The target is the molybdopterin synthase sulfur carrier subunit from Verrucomicrobiota: MKLRVLFFSVLRDITGTDEISVEVPAGATMGELLAQVEARWPKIAEWQGSLLLALDQTYVKRDEPLHDGGEVAIMPPVQGG

The starting binder is an antibody Fv: VH: QVQLQESGPGLVKPSETLSLTCTVSGFSVSSLELHWVRQAPGKGLEWLGVILQRGKTIYNTPFTSRLTISVDTSKNQFSLKLSSVTAADTAVYYCARTSMFTLYHWGQGTLVTVSS VL: EIVLTQSPDFQSVTPKEKVTITCRASQSVIFMLHWYQQKPDQSPKLLIKHASELVSGIPSRFSGSGSGTDFTLTINSLEAEDAATYYCQQSFQFPWTFGQGTKLEIK

Structure prediction before any mutation:
Amino acid sequence: MKLRVLFFSVLRDITGTDEISVEVPAGATMGELLAQVEARWPKIAEWQGSLLLALDQTYVKRDEPLHDGGEVAIMPPVQGG
Amino acid sequence: QVQLQESGPGLVKPSETLSLTCTVSGFSVSSLELHWVRQAPGKGLEWLGVILQRGKTIYNTPFTSRLTISVDTSKNQFSLKLSSVTAADTAVYYCARTSMFTLYHWGQGTLVTVSS
Amino acid sequence: EIVLTQSPDFQSVTPKEKVTITCRASQSVIFMLHWYQQKPDQSPKLLIKHASELVSGIPSRFSGSGSGTDFTLTINSLEAEDAATYYCQQSFQFPWTFGQGTKLEIK
């Protein structure tokens, strides 16, 4: 399944973009998607659990199941930059 | 490129249901979150609610019993129904699309007057 | 519900002056605070997103600052076309809310 992943603040500087498409297995959770993002950009892992995560504009925890076409927002807890 | 256009009757009688549509061009409604915002004459902006992907709706507290927001994918339209209207519901009604958690694309708005 | 309180409600201003409008949130919205301009008979237009990010196509005389609960919109060297009503809006928590608005008029 494919997700739109949005980056905010300093995370955009790390990734070089404000949006990517990410493909994950069916039944994947937010935490599993975040692990793929952190593998691609290891600097994002430095937030270690302090990132704010949203699915379809609603804040969620890492165990939240994802859906095809979902919008994932990854935000630092304070204004960066 | 993205255009939103509200439409519906400009006059609604008290106690009846206000019904509006928002026609979207440039995007599929199935991939969008759409918000409704209104503004009474001479007053500020008031957020009414949103329809999220997969049809989940969230309404502002005063409207939870009267407001219905829905989507028709075959017509690429969103709709708003507000039941049991009074003169206090007279306003310009806007539909707006989100970009990066902001209300970035707005329709031009449509005035609805509630009067007998 | 997060209440946004703007100050002032109204300001009469002279062209080329610096104008400052404030928005205070009843609880932290981190950086999820945005500023809109609305001219008479027009839809609101996004000026500043995420507290301080200037939207593409908006003149550089507009700037935003703040985080948490206290935010400021600044217009450096006001122009006549900037006469409008300005709203802050938070998207941190549903229901999304707007400030009551600040009307700027030209002297």

The site spans target strands carrying Leu6, Phe8, Tyr59, Glu71, Ala73 and Met75, loops carrying Asp56, Gln57, His67 and Pro76, and Arg12 in a helix. Binder residues take the prefix H: (heavy) or L: (light), numbered sequentially along each chain; unprefixed residues are the target's. Each step makes one replacement in the parent, the best design so far. All structures and outcomes here are computed, not measured.

Does H:M100W make the binder less effective in the prediction? Yes, far less effective. In CDR-H3, H:Met100 rests against Leu6 and Phe8. With tryptophan, the complex cannot be modelled reliably. A flexible methionine may fit this hydrophobic patch where a rigid double ring cannot.

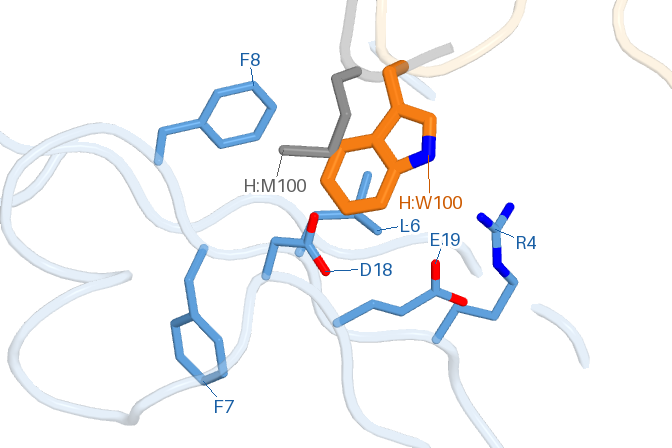
H:M100W near Leu6 and Phe8, with the old side chain gray, the new one orange and target residues blue. In every panel, a dashed line is a polar contact in that particular model; only those that persist from model to model count as bonds in the text.

Is the L:I30R variant predicted to be a stronger binder than the parent? No, weaker. L:Ile30, in CDR-L1, only grazes Leu52, Pro76 and Pro77. The arginine's placement is uncertain, and such light contacts do little to explain the loss.

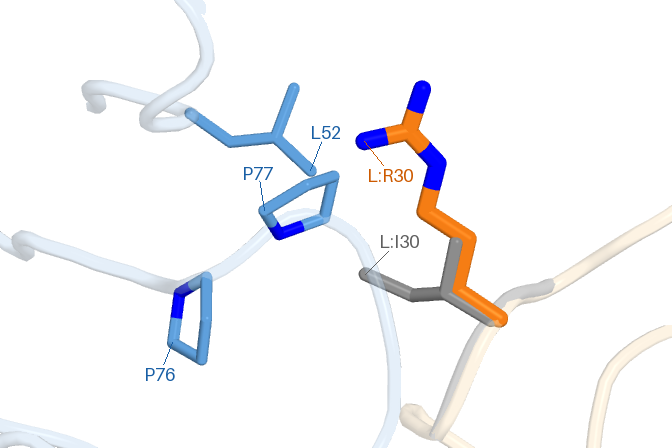
L:I30R laid onto the parent's pose, beside Leu52, Pro76 and Pro77.

Is the L:F92V variant expected to bind less well than the parent? Yes, less well. L:Phe92, in CDR-L3, lies against Tyr59 and makes a backbone hydrogen bond with it. The variant has no dependable model, but valine is probably too short to cover the tyrosine as a ring does.

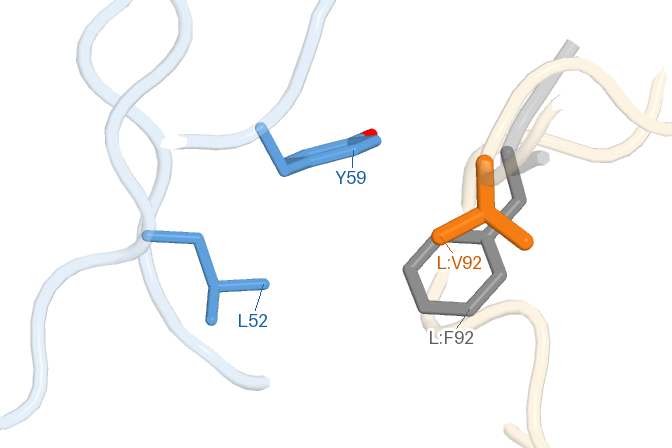
L:F92V beside Leu52 and Tyr59.

Does the L:F31Q variant bind more tightly than the parent in the model? No; binding is much weaker. L:Phe31, in CDR-L1, sits among Phe8, Met75, Pro76, Val78 and Gln79. Glutamine yields no trustworthy arrangement, and its polar amide likely suits these mostly nonpolar neighbours poorly.

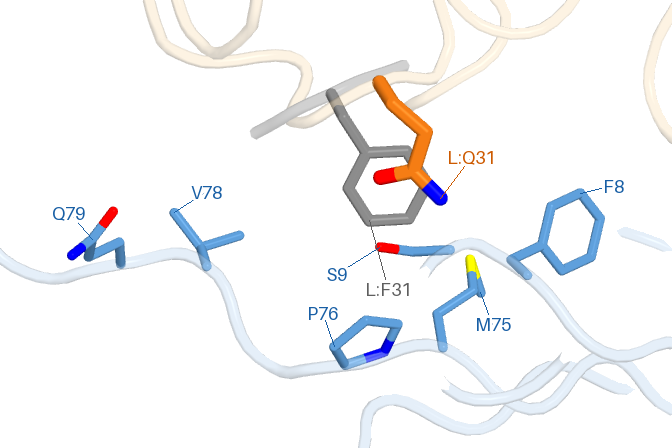
L:F31Q among Phe8, Met75, Pro76, Val78 and Gln79.

Which prediction fits L:F94Y: stronger binder, weaker binder or no change? A much weaker binder. L:Phe94, in CDR-L3, presses on Gln57. Tyrosine adds only a hydroxyl, yet leaves the binding geometry uncertain. That group may lack either room or a hydrogen-bond partner.

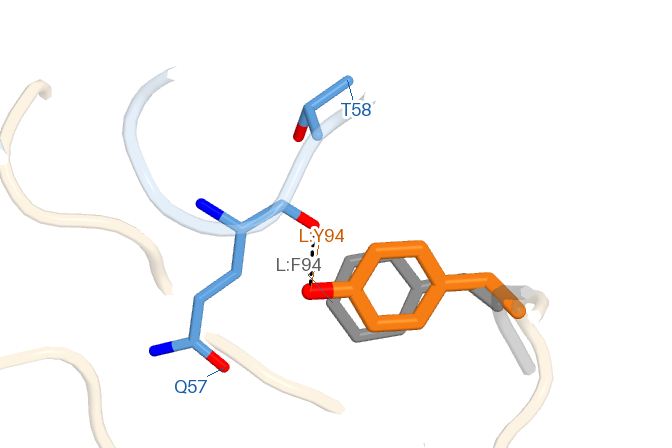
L:F94Y next to Gln57 and Thr58.

Is H:L52N expected to make the binder less effective? Yes, less effective. H:Leu52, in CDR-H2, brushes Asp56, Gln57 and Thr58. Asparagine could in principle hydrogen-bond to these polar residues, but no reliable model emerges. Leucine's shape and nonpolar surface may matter more than its sparse contacts suggest.

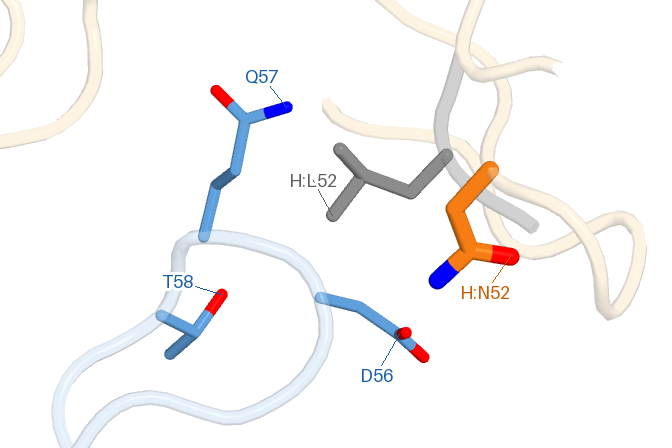
H:L52N beside Asp56, Gln57 and Thr58.

Is the L:I30Y variant computed to be stronger than the parent? No, weaker. A large ring replaces the isoleucine at the fringe of Leu52, Pro76 and Pro77, and cannot be placed with confidence. As with arginine, extra reach seems to offer no benefit.

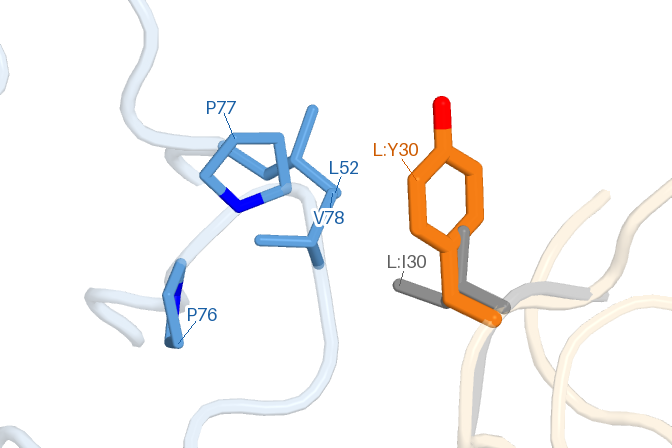
L:I30Y near Leu52, Pro76, Pro77 and Val78.

Does the H:R54G variant bind less well than the parent in the prediction? Yes, far less well. H:Arg54, in CDR-H2, leans on His67 and hydrogen-bonds to it. The variant's contacts are uncertain. Glycine removes the whole side chain and may also loosen the loop, and either could account for the loss.

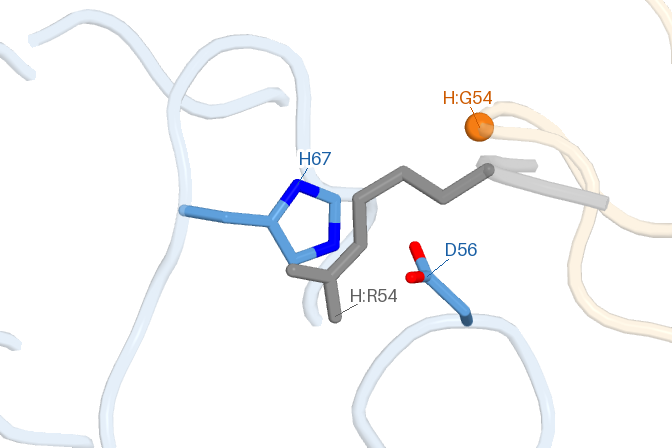
H:R54G with Asp56 and His67.

Is the L:M32L variant predicted to bind more tightly than the parent? Yes, more tightly. In CDR-L1, L:Met32 packs against Met75, whereas leucine only skims Met75 and Tyr59. Elsewhere, H:Phe101 gains contact with Met75, and H:Arg54 loses its hydrogen bond to His67. The shorter, still hydrophobic leucine may let CDR-H3 settle against the target. This variant becomes the parent.

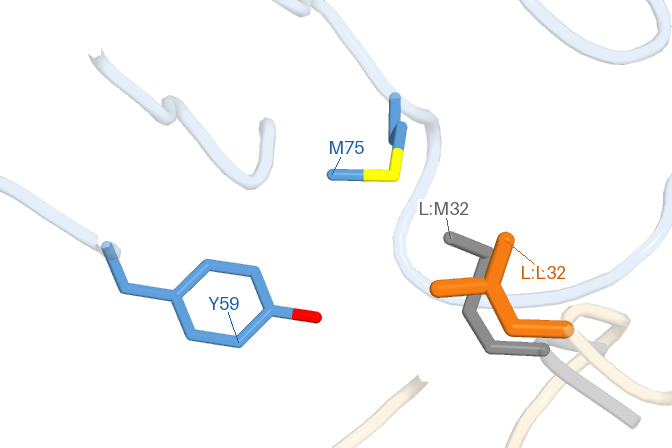
L:M32L beside Tyr59 and Met75.

Where does the model place L:F31H: stronger, weaker or unchanged? Much weaker. In this parent, L:Phe31 contacts Phe8, Ser9, Met75 and Pro76. Histidine keeps a ring, though a smaller and more polar one, and gives no dependable pose. Together with the glutamine result, this suggests the patch needs a broad hydrophobic face.

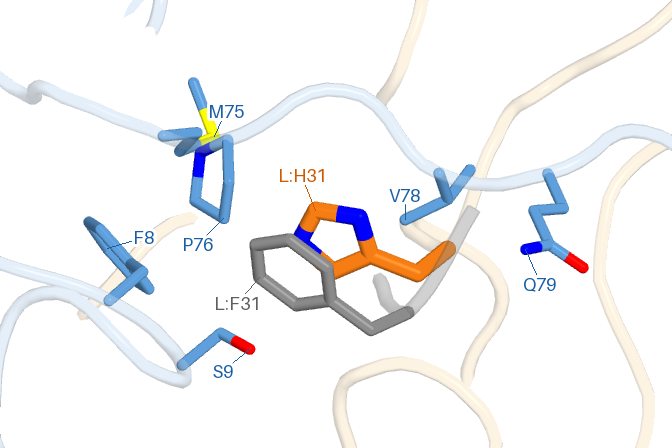
L:F31H among Phe8, Ser9, Met75 and Pro76.

Does L:I30R, now combined with L:M32L, make predicted binding less effective? Yes, less effective. This time the arginine is modelled lying against Leu52, which isoleucine only grazes. The added contact does not explain the decline; one possibility is the cost of putting a polar group beside leucine and prolines.

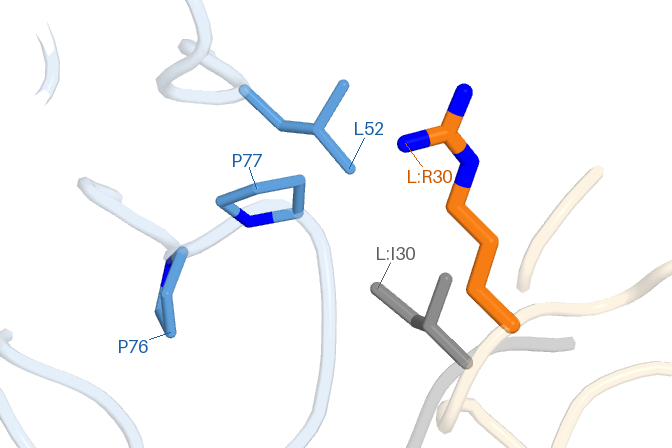
L:I30R with Leu52, Pro76 and Pro77.

Is the H:L52Y variant expected to be a stronger binder than the parent? No, far weaker. Leucine makes glancing contact with Asp56, Gln57 and Thr58, while tyrosine's position is unresolved. The ring may crowd this stretch of the target. Leucine thus outperforms both a small polar residue and a large aromatic one.

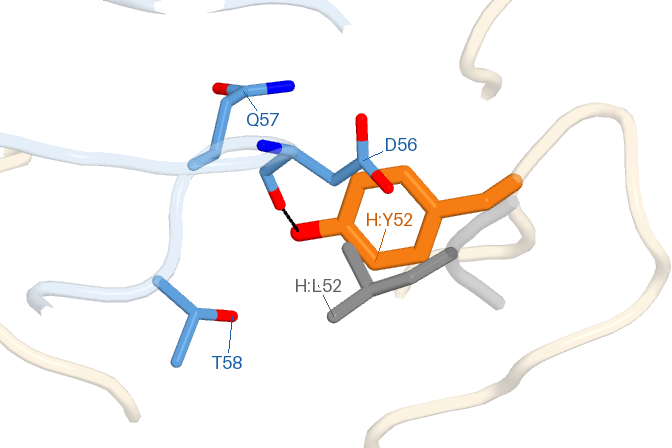
H:L52Y near Asp56, Gln57 and Thr58.

Is the L:H50F variant computed to bind less well than the parent? Yes, much less well. L:His50, in CDR-L2, rests on Phe8. Another phenylalanine might seem a natural partner, but the variant gives no reliable complex. Histidine's smaller size or polar nitrogens may be needed here.

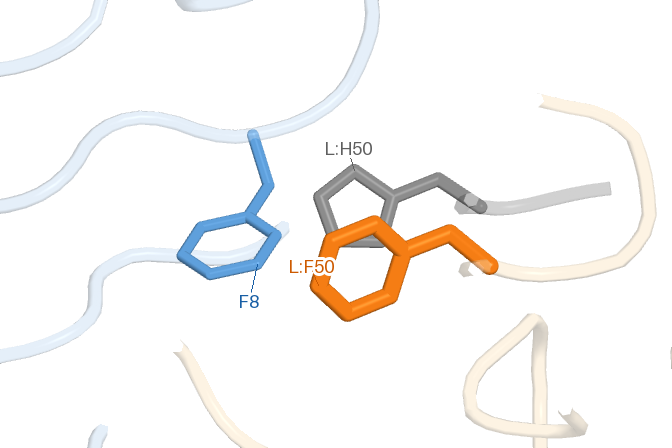
L:H50F beside Phe8.

Does the H:E33S variant bind more tightly than the parent in the prediction? Yes, far more tightly. H:Glu33, in CDR-H1, packs against Gln57 but holds its negative charge close to Asp56 and Glu71, which are also negative. The small, neutral serine just brushes Gln57.

Nearby, H:Leu52 now packs against Gln57, H:Gln53 hydrogen-bonds to the Gly69 backbone, and H:Arg54 forms a salt bridge with Asp56. Relieving the repulsion probably lets CDR-H2 engage this acidic area. The variant becomes the parent, with L:M32L retained.

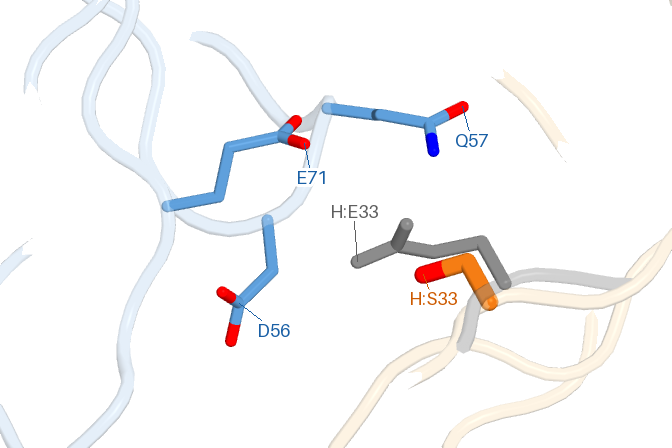
H:E33S with Asp56, Gln57 and Glu71.

How does H:Q53L sort in predicted binding: stronger, weaker or no change? Essentially no change. In CDR-H2, both glutamine and leucine lie against Asp56. Leucine gives up the hydrogen bond to Gly69, while L:Leu32 gains contact with Phe8. Either that bond is worth little or the changes offset each other. The parent keeps its glutamine.

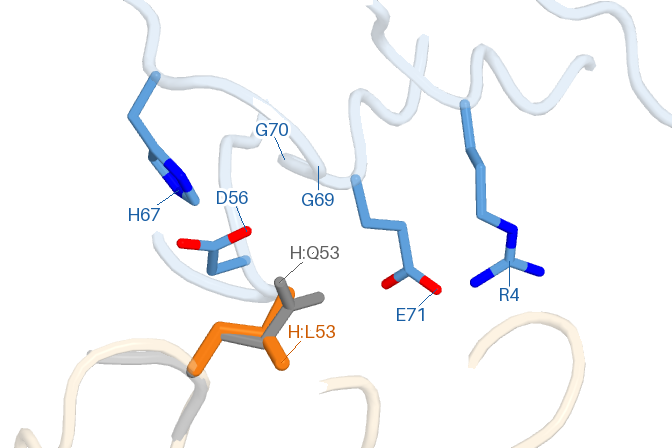
H:Q53L near Asp56, His67, Gly69 and Glu71.

Does H:F101W make the binder less effective in the model? No, more effective. H:Phe101, in CDR-H3, contacts Phe8, Gln57, Ala73 and Met75. Tryptophan keeps these, reaches Ala54 and Tyr59, and hydrogen-bonds to Glu71, as its ring NH allows.

L:Leu32 also gains contact with Phe8, although Gln57 loses its packing with L:Trp96 and H:Thr98 and its hydrogen bond to the latter. The broader ring and new polar bond appear to outweigh those losses, and the replacement is kept.

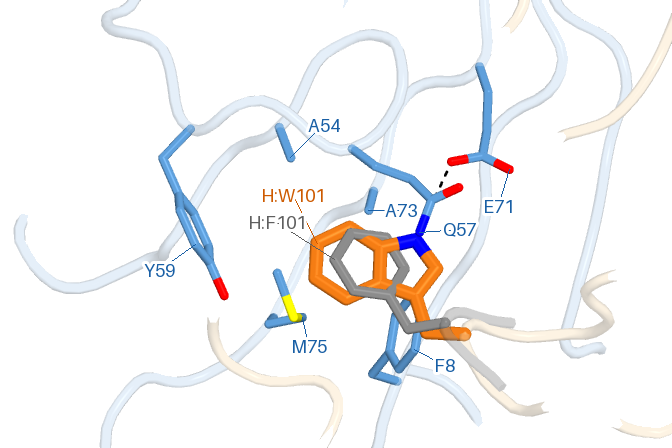
H:F101W among Phe8, Ala54, Gln57, Tyr59, Glu71, Ala73 and Met75.

The best design in the series carries L:M32L, H:E33S and H:F101W, and is predicted to bind far better than the start: VH: QVQLQESGPGLVKPSETLSLTCTVSGFSVSSLSLHWVRQAPGKGLEWLGVILQRGKTIYNTPFTSRLTISVDTSKNQFSLKLSSVTAADTAVYYCARTSMWTLYHWGQGTLVTVSS VL: EIVLTQSPDFQSVTPKEKVTITCRASQSVIFLLHWYQQKPDQSPKLLIKHASELVSGIPSRFSGSGSGTDFTLTINSLEAEDAATYYCQQSFQFPWTFGQGTKLEIK

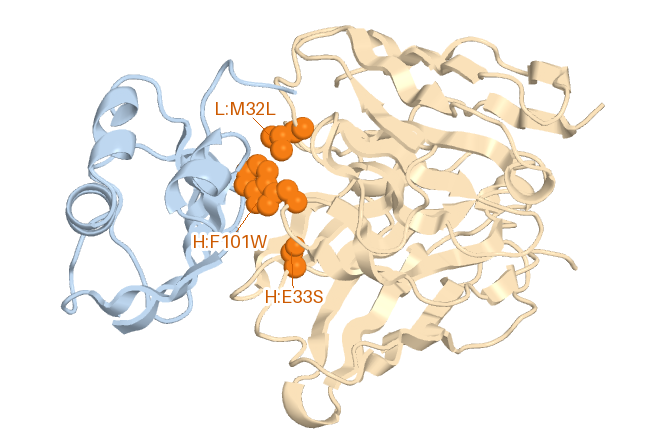
The final complex, with the target pale blue, the binder pale orange and side chains that differ from the start as orange spheres.

Against this target, the predictions favor well-fitted hydrophobic cover around Phe8 and Met75. That means phenylalanine at L:31, leucine at L:32, methionine at H:100 and tryptophan at H:101, where it can also bond to Glu71. Histidine at L:50 adds to the cover of Phe8, and phenylalanines at L:92 and L:94 meet Tyr59 and Gln57.

Near Asp56 and Glu71, they favor a small neutral residue at H:33, whose serine hydrogen-bonds to Gln57 in the final model, along with leucine at H:52 and arginine at H:54 against His67. H:53 accepts glutamine or leucine. The salt bridge from L:Glu53 to Arg12 is present in both the starting and final models, but its worth is untested.

The predictions argue against negative charge at H:33, polar replacements at L:31 or H:52, arginine or tyrosine at L:30, and trimming L:92 or H:54. Extra bulk helps at H:101, but the larger side chains tried at H:100, H:52, L:50 and L:94 are all strongly disfavored.